# Sequential mutation of a minibinder against an excisionase-family DNA-binding domain

The target was a bacterial DNA-binding domain of the excisionase family.

Target sequence: MNDGLNVTQKKERQSFGTSGHEEKNRVSRMVPRIGMTIDETADYTGIGRTTLRHLIRSGKIPTLKIGRKTIIRVDTMEYFLKINEGLNLLDNDEVRAVK

Starting binder sequence, the first template: EKKFKSIKELLKYIYDDQKEKLLKEYGLKVDRAGFDEFGDNYYFYMDSKDYDDLMYIKINKKNKKVEYPDYDENKPFKDLILEWIKKQ

A model of the two together, with the target as the first chain:
């Protein structure tokens, strides 16, 4: 079922300019991060941002909020992947939620 | 006086024809936008450059209930959707 997760949606997002992020990003990489933004989660897991958004909105992936910023724990995502191994993440009825 | 046969056609019109005009008119900065459907709902969504939180408008396919966080970014798009639903 591809209806709700049509990844062919037009992305307006530009690729990151990776040059010269010498400030906070460089410093933060001195200590391993255990919380991820949604974009970082997509990079880490290989799950598209649109799919992640739906999984979060349907209550399958718990998150942390800092104002309007969403943070997902690495251990949460690793567990989510483990318990959904072999299942179709696009099938909301099959996907097992992390409690 | 545009007529759309479905919410999906409305969302496509908003995305293709209205999005850029409304973003410019209301001075909105959006990093990513799109529409899709998932489960029982259609979605129109936008993400801000400064926030990872999802800006979205959720529309139930059956009862057409519209849910949205009360963010300024949603307002012009939400208003278009609600106006169309009202005219059904």
């Amino acid at each position: 079922m591809n209806d709700g997760l049509n990844v062919t949606q037009k992305k307006e997002r530009q690729s990151f300019g990776t040059s010269g992020h010498e400030e906070k990003n460089r410093v933060s990489r001195m200590v391993p991060r255990i919380g991820m933004t949604i974009d970082e989660t997509a990079d880490y897991t290989g799950i598209g941002r649109t799919t992640l958004r739906h999984l979060i909105r349907s209550g399958k992936i718990p998150t942390l909020k800092i104002g309007r910023k969403t943070i997902i724990r690495v251990d949460t995502m690793e567990y989510f992947l483990k318990i959904n191994e072999g299942l179709n993440l696009l099938d909301n009825d099959e996907v097992r939620a992390v409690k | 006086e545009k007529k759309f046969k479905s919410i999906k056609e409305l969302l496509k019109y908003i995305y293709d024809d209205q999005k850029e005009k409304l973003l410019k008119e209301y001075g909105l900065k959006v990093d990513r936008a799109g529409f899709d459907e998932f489960g029982d709902n259609y979605y129109f969504y936008m993400d801000s450059k400064d926030y990872d939180d999802l800006m979205y408008i959720k529309i139930n396919k059956k009862n057409k209930k519209v849910e949205y966080p009360d963010y300024d970014e949603n307002k012009p798009f939400k208003d278009l959707i609600l106006e169309w639903i009202k005219k059904q």

Structures and binding effects alike were computed, the latter by scoring modelled interfaces; nothing was measured.

1. The R32->N variant bound the target about as well as the template, probably. Position 32 lies on the binder's first strand. In the template, R32 formed a salt bridge with target D39 and lay against target R49, a residue of like charge. N32 kept only the contact with R49. The pose shifted, and binder D52 gained a salt bridge with target R53. The loss of one ion pair may have been offset by the gain of another and by relief from the repulsion at R49. The template was retained.

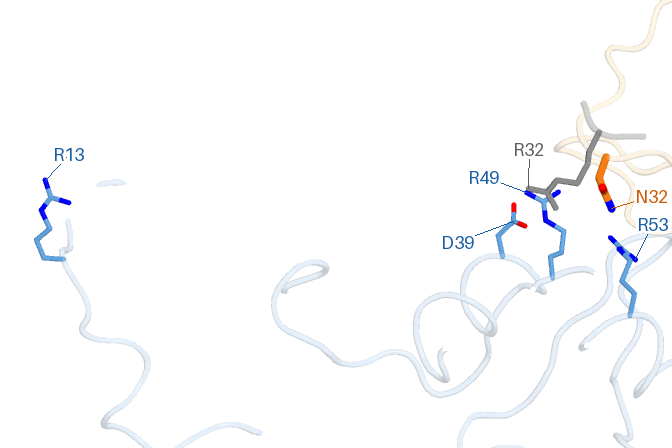
Close-up of R32->N, with the old side chain in gray, the new one in orange and target residues R13, D39, R49 and R53 in blue. The close-ups each come from a single predicted structure, whose polar contacts are dashed; a bond that most other predictions lack is treated as absent in the text.

2. Carrying E37->Q, the binder was predicted to bind like the template. E37, also on the first strand, only brushed target D3, and Q37 had no lasting contact with the target. The pose shifted: binder D47 and D52 gained salt bridges with target R57 and R53, while binder R32 no longer lay against R49. Removing a negative charge that had no firm partner probably mattered little in itself. The template stayed as it was.

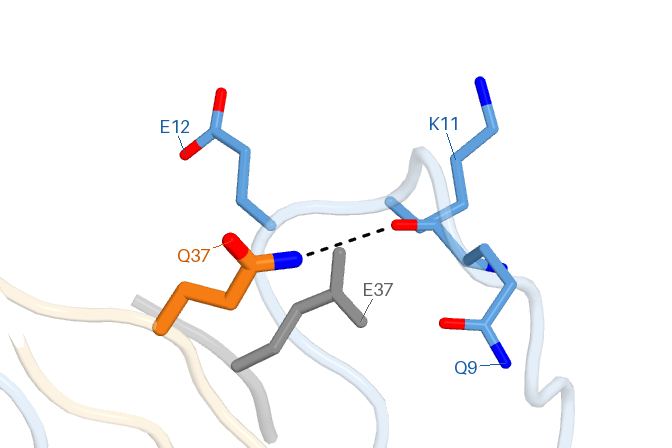
Close-up of E37->Q, with the old binder laid onto the new pose and target residues Q9, K11 and E12 drawn.

3. Note: G39->Y together with Y51->N was expected to strengthen the complex with the target by a large margin. Both positions are in binder loops. G39 had made no lasting contact, whereas Y39 settled among target L55, S58, K60, L89, L90, D91 and N92 and hydrogen-bonded to the backbone of L89. At position 51, both the old tyrosine and the new asparagine lay against target R68. Binder F38 moved from N92 to L55, and Y43 gained a hydrogen bond to S58. The large aromatic ring at 39 probably supplied nonpolar contact that glycine could not, but the two mutations were not separated here. Both were carried forward into the template.

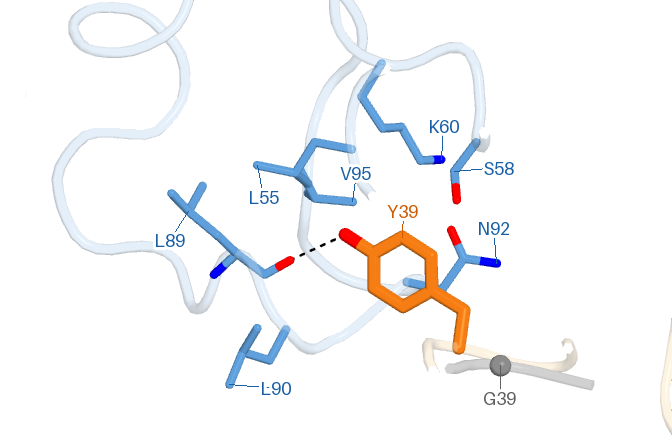
Close-up of G39->Y, with target residues L55, S58, K60, L89, L90, N92 and V95 drawn.

4. The L54->D variant bound the target better than the template, probably. L54, in a binder loop, had no lasting contact with the target; D54 formed a salt bridge with target K65. Elsewhere, binder R32 gained a hydrogen bond to T50 and D40 one to N92, while some hydrogen bonds from binder K49 and D52 were lost. An acidic side chain suits a basic patch better than an unused leucine, which is the likely reason for the gain. L54->D was carried forward.

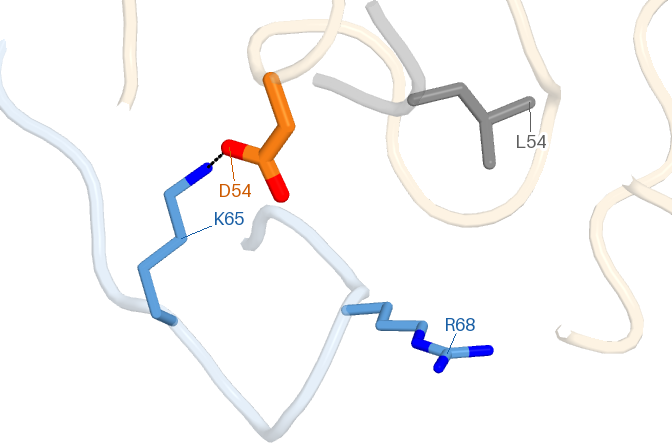
Close-up of L54->D, with the old binder laid onto the new pose and target residues K65 and R68 drawn.

5. Carrying Y39->G and N51->Y, the binder was predicted to bind far worse than the template. These mutations restored the starting residues at both loop positions while D54 stayed in place. G39 gave up the whole set of contacts around target L55, L89 and L90, together with the hydrogen bond to the backbone of L89. Y51 lay against target R68, which N51 had only grazed. The emptied site at 39 is the likelier cause, since Y51 gained contact, but the pair was tested together. The template was retained.

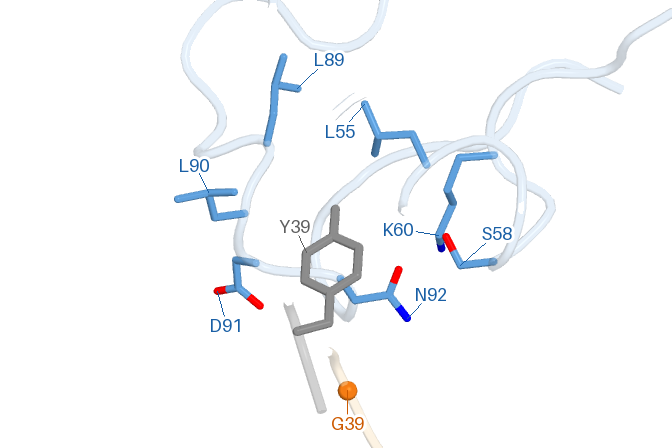
Close-up of Y39->G, with target residues L55, S58, K60, L89, L90, D91 and N92 drawn.

6. Note: K58->D was expected to weaken the complex with the target greatly. K58, on the third strand, made only a marginal contact with target R57, and the variant had no reliably modelled pose from which to read new contacts. On charge alone, an aspartate near an arginine might have seemed favorable, so the contacts do not explain this result. K58 stayed in the template.

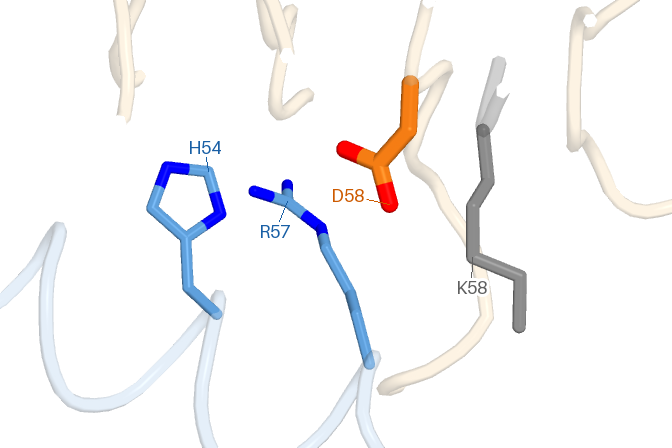
Close-up of K58->D, with the variant laid onto the earlier design's pose and target residues H54 and R57 drawn.

7. The variant with F38->Q, Y39->I and E73->L bound the target far worse than the template, probably. In the template, F38 lay against target H54, L55 and L90; its neighbor Y39 filled the site around L55, L89 and L90; and E73, on the second helix, paired with target R68. The variant's pose was too uncertain to show what replaced these contacts. Two aromatic rings and one negative charge were lost at once, any of which could have contributed, and the design does not say which mattered most. None of the three was kept.

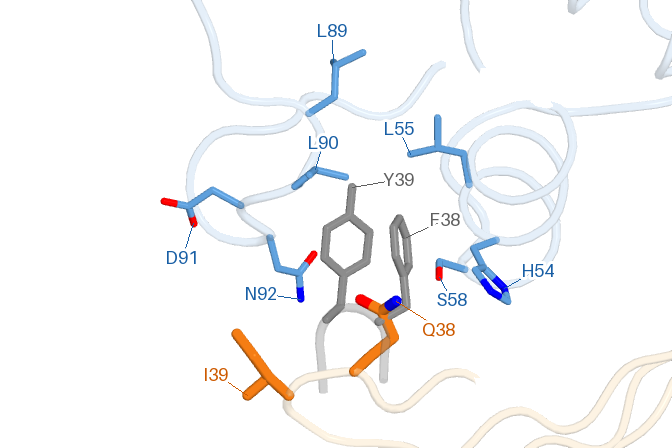
Close-up of Y39->I and F38->Q, with the variant laid onto the earlier design's pose and target residues H54, L55, S58, L89, L90, D91 and N92 drawn.

8. Carrying K5->E, D52->R and D72->E, the binder was predicted to bind far better than the template. Positions 5 and 72 had no lasting contact with the target before or after. In its loop, D52 had paired with target R53 and touched I38; R52 instead lay against target R68, despite the like charge, and its backbone hydrogen-bonded to R53. Nearby, binder N51 gained contact with T37 and hydrogen bonds to the backbone of I38 and T70. The better placement of N51 may have helped, but the shares of the three mutations cannot be told apart. All three were carried forward.

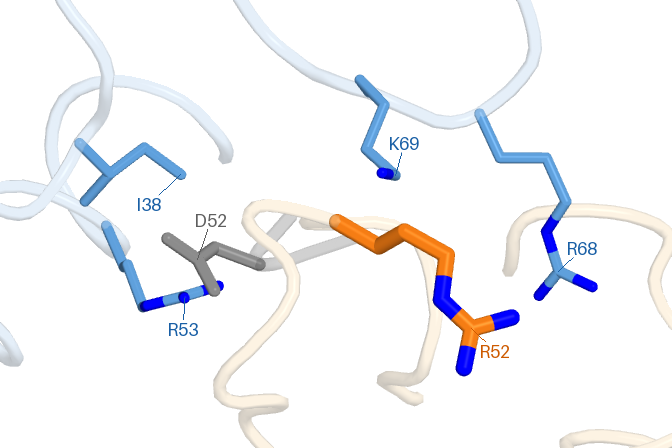
Close-up of D52->R, with target residues I38, R53, R68 and K69 drawn.

9. Note: F38->L was expected to weaken the complex with the target greatly. F38 lay against target H54, L55 and L90, and no trustworthy pose was obtained with L38. As this was a single mutation, the loss belongs to position 38. Leucine is also nonpolar, so greasiness alone was evidently not enough; the size and flat aromatic face of phenylalanine probably mattered. F38 stayed in the template.

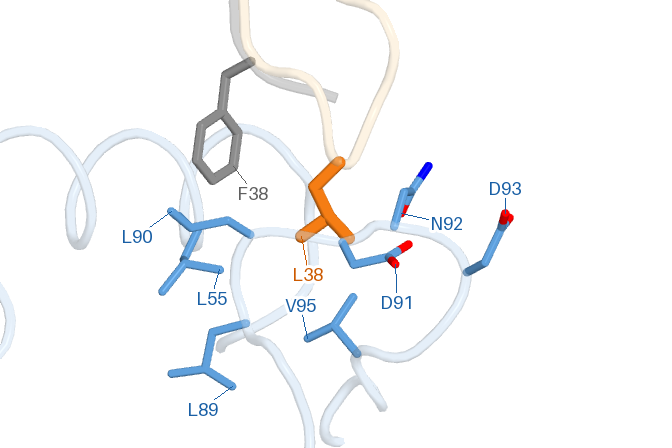
Close-up of F38->L, with the variant laid onto the earlier design's pose and target residues L55, L89, L90, D91, N92, D93 and V95 drawn.

10. The R52->M variant bound the target about as well as the template, probably. M52 kept both the contact with target R68 and the backbone hydrogen bond to R53. Binder N51 exchanged its hydrogen bond to the backbone of T70 for one to the backbone of D39. The positive charge at 52 therefore seemed dispensable, perhaps because a long, flexible chain of either kind can lie along R68. R52 was retained.

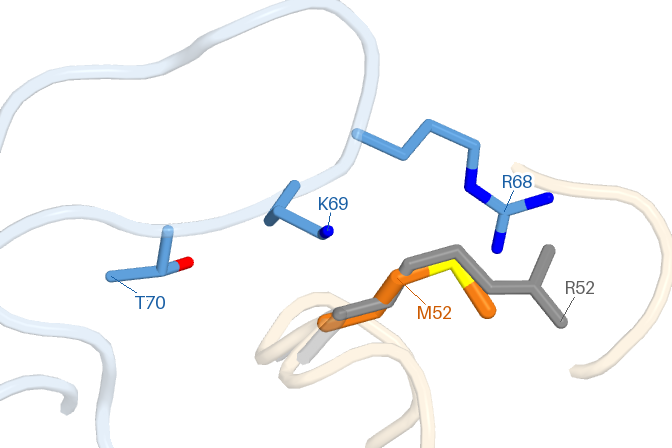
Close-up of R52->M, with target residues R68, K69 and T70 drawn.

11. Carrying N51->Y, the binder was predicted to bind worse than the template. N51 had touched target T37 and hydrogen-bonded to the backbone of I38 and T70. Y51 lay against R68 and K69 instead and made none of those hydrogen bonds. The small polar side chain probably suited this stretch of exposed backbone better than a bulky ring. N51 stayed.

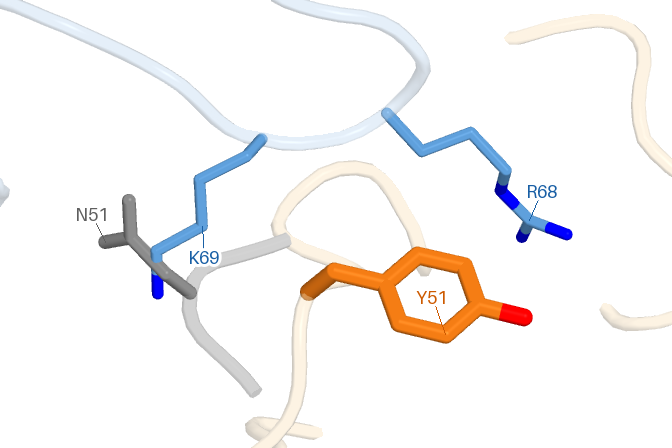
Close-up of N51->Y, with the old binder laid onto the new pose and target residues R68 and K69 drawn.

12. Note: D40->W, N51->A and Y56->I together were expected to weaken the complex with the target greatly. D40 had hydrogen-bonded to target N92, N51 to the backbone of I38 and T70, and Y56, on the third strand, had lain against R57. The new pose was not reliable enough to show what followed. Alanine cannot make the side-chain hydrogen bonds of asparagine, which may account for part of the loss, but the blame cannot be divided. The template was unchanged.

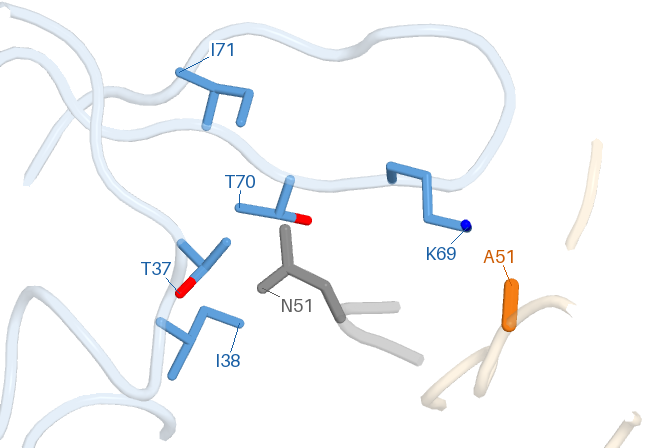
Close-up of N51->A, with the variant laid onto the earlier design's pose and target residues T37, I38, K69, T70 and I71 drawn.

13. The D47->E variant bound the target about as well as the template, probably. D47, on the second strand, formed salt bridges with target R53 and R57; E47 kept the one with R53 only. Binder R32 also lost its hydrogen bond to T50. The retained negative charge beside R53 probably preserved most of what this position offered. D47 remained in the template.

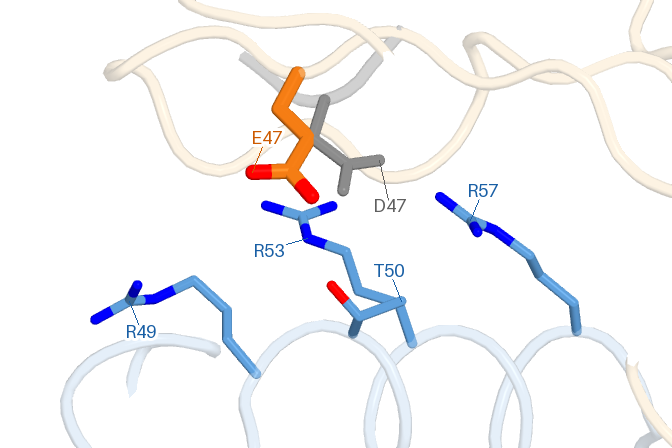
Close-up of D47->E, with target residues R49, T50, R53 and R57 drawn.

14. Carrying F38->I, D40->A and Y43->L, the binder was predicted to bind worse than the template. I38 still touched target H54 but not L55 or L90. A40 lost the hydrogen bond to N92, and L43 kept its contacts with H54 and R57 but not the hydrogen bond to S58. Smaller or less polar side chains thus gave up contacts at all three sites, a likely but shared cause. None was carried forward.

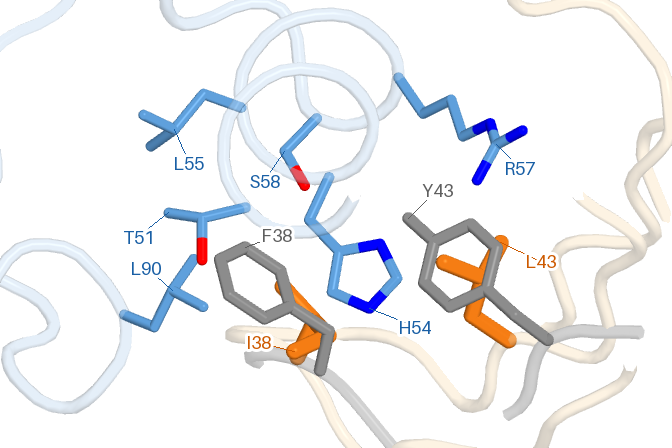
Close-up of F38->I and Y43->L, with target residues T51, H54, L55, R57, S58 and L90 drawn.

15. Note: R32->T, Y39->D and R52->E together were expected to weaken the complex with the target greatly. T32 lost the hydrogen bond to target T50. D39 kept contact only with N92, and lay near the like-charged target D93. E52 moved onto I38 and K69, close to target D39, also of like charge. The exchange of a large aromatic ring for a small charged group at 39 was probably costly, though the three effects were not separated. The template was retained.

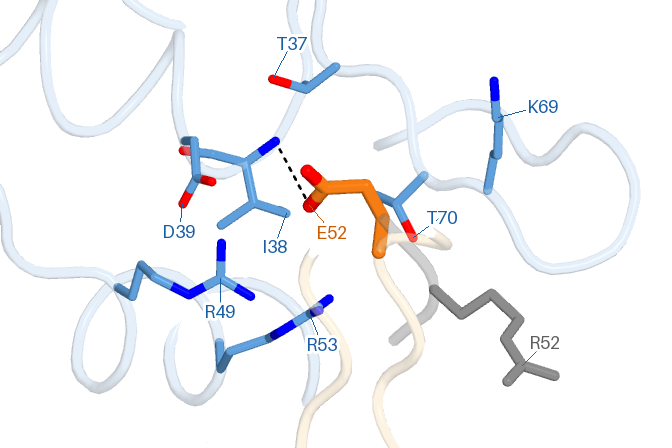
Close-up of R52->E, with target residues T37, I38, D39, R49, R53, K69 and T70 drawn.

16. The D54->E variant bound the target worse than the template, probably. D54 by now formed its salt bridge with target R68; E54, with the same charge, merely grazed K65. Binder N51 also lost its backbone-to-backbone hydrogen bond with T70. The longer side chain apparently fitted this loop less well. D54 stayed.

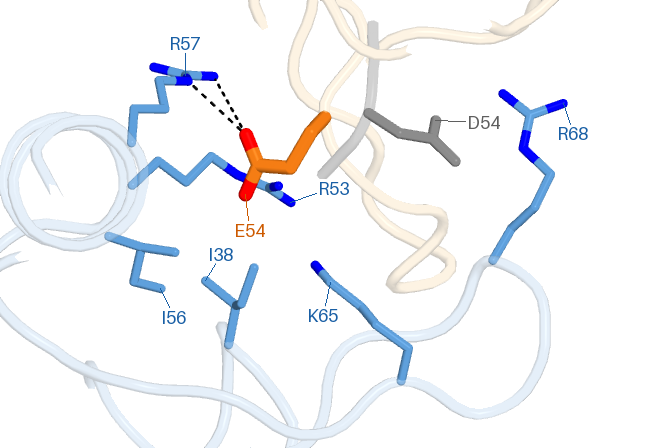
Close-up of D54->E, with target residues I38, R53, I56, R57, K65 and R68 drawn.

17. Carrying Y71->E, the binder was predicted to bind far worse than the template. Y71, in a loop, lay against target R68; E71 formed a salt bridge with the same residue. Meanwhile D54 lost its own salt bridge with R68, and D53 its contact with I38. The new ion pair may simply have displaced an existing one while the aromatic contact was lost. Y71 was kept.

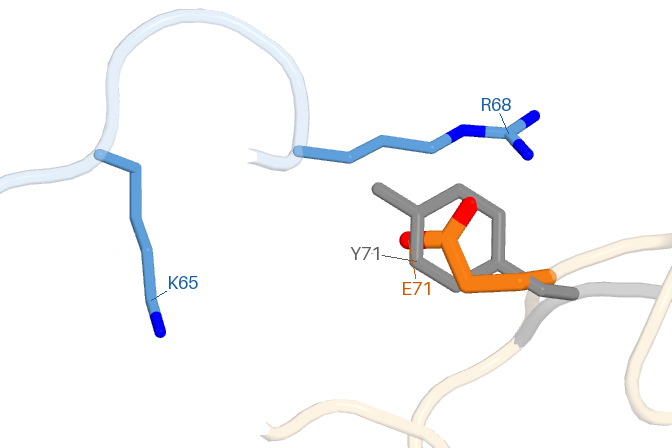
Close-up of Y71->E, with target residues K65 and R68 drawn.

18. Note: E73->L was expected to weaken the complex with the target. E73 had formed a salt bridge with target R68, and L73 made no lasting contact, although binder Y45 gained one with R57. Leucine cannot pair with a positive charge, which probably explains the loss. E73 was retained.

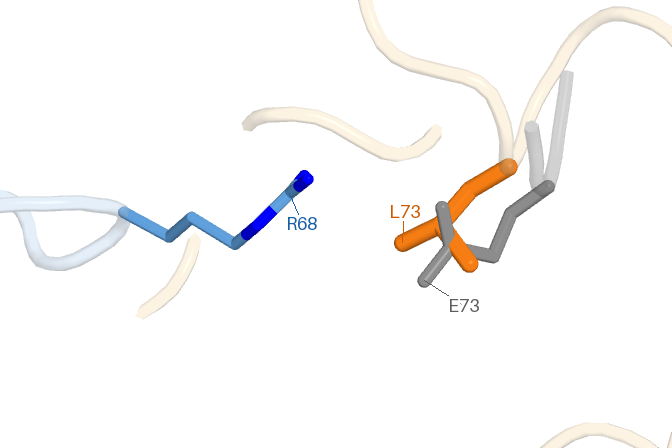
Close-up of E73->L, with target residue R68 drawn.

The best design was therefore the one carrying G39->Y, Y51->N, L54->D, K5->E, D52->R and D72->E, predicted to bind far better than the starting binder.

Final binder sequence: EKKFESIKELLKYIYDDQKEKLLKEYGLKVDRAGFDEFYDNYYFYMDSKDNRDDMYIKINKKNKKVEYPDYEENKPFKDLILEWIKKQ

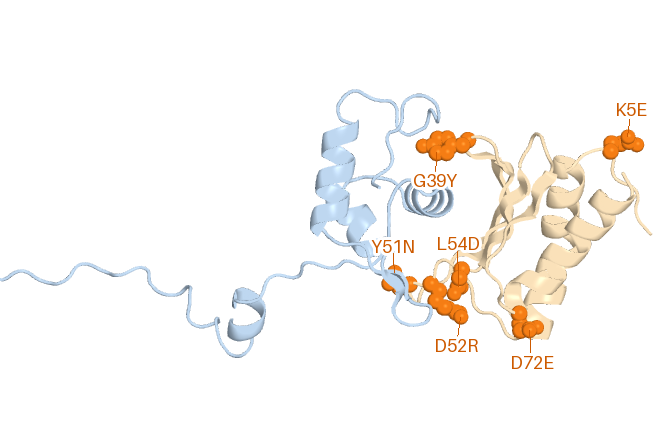
The whole final complex, with the target in pale blue, the binder in pale orange and the side chains that differ from the start shown as orange spheres.

The predictions favor a binder that meets two kinds of surface on this target. The first is the largely nonpolar site around H54, L55, L89 and L90, where large aromatic side chains were favored at binder positions 38 and 39. At 38, leucine alone was predicted to be far worse than phenylalanine, and isoleucine and glutamine appeared only in combinations that lost. At 39, glycine, isoleucine and aspartate all accompanied losses, though never as single mutations.

The second is the basic surface formed by R53, R57, K65 and R68. Here the predictions favor acidic side chains at 47, 54 and 73. Length mattered at 54, where aspartate was preferred to glutamate, but hardly at 47. Charge is not a universal remedy: Y71 was strongly preferred to glutamate against the same R68. At 51, a small side chain able to hydrogen-bond to the target's backbone was favored over tyrosine. Position 52 accepted arginine or methionine equally; glutamate there was tested only within a losing combination.

Positions 40, 43 and 56 were changed only in company, so their worth remains uncertain, and the preference for K58 over aspartate remains unexplained. What the predictions advise against is trimming the aromatic residues at 38 and 71, replacing E73 with a nonpolar residue, and assuming that any added salt bridge will improve binding.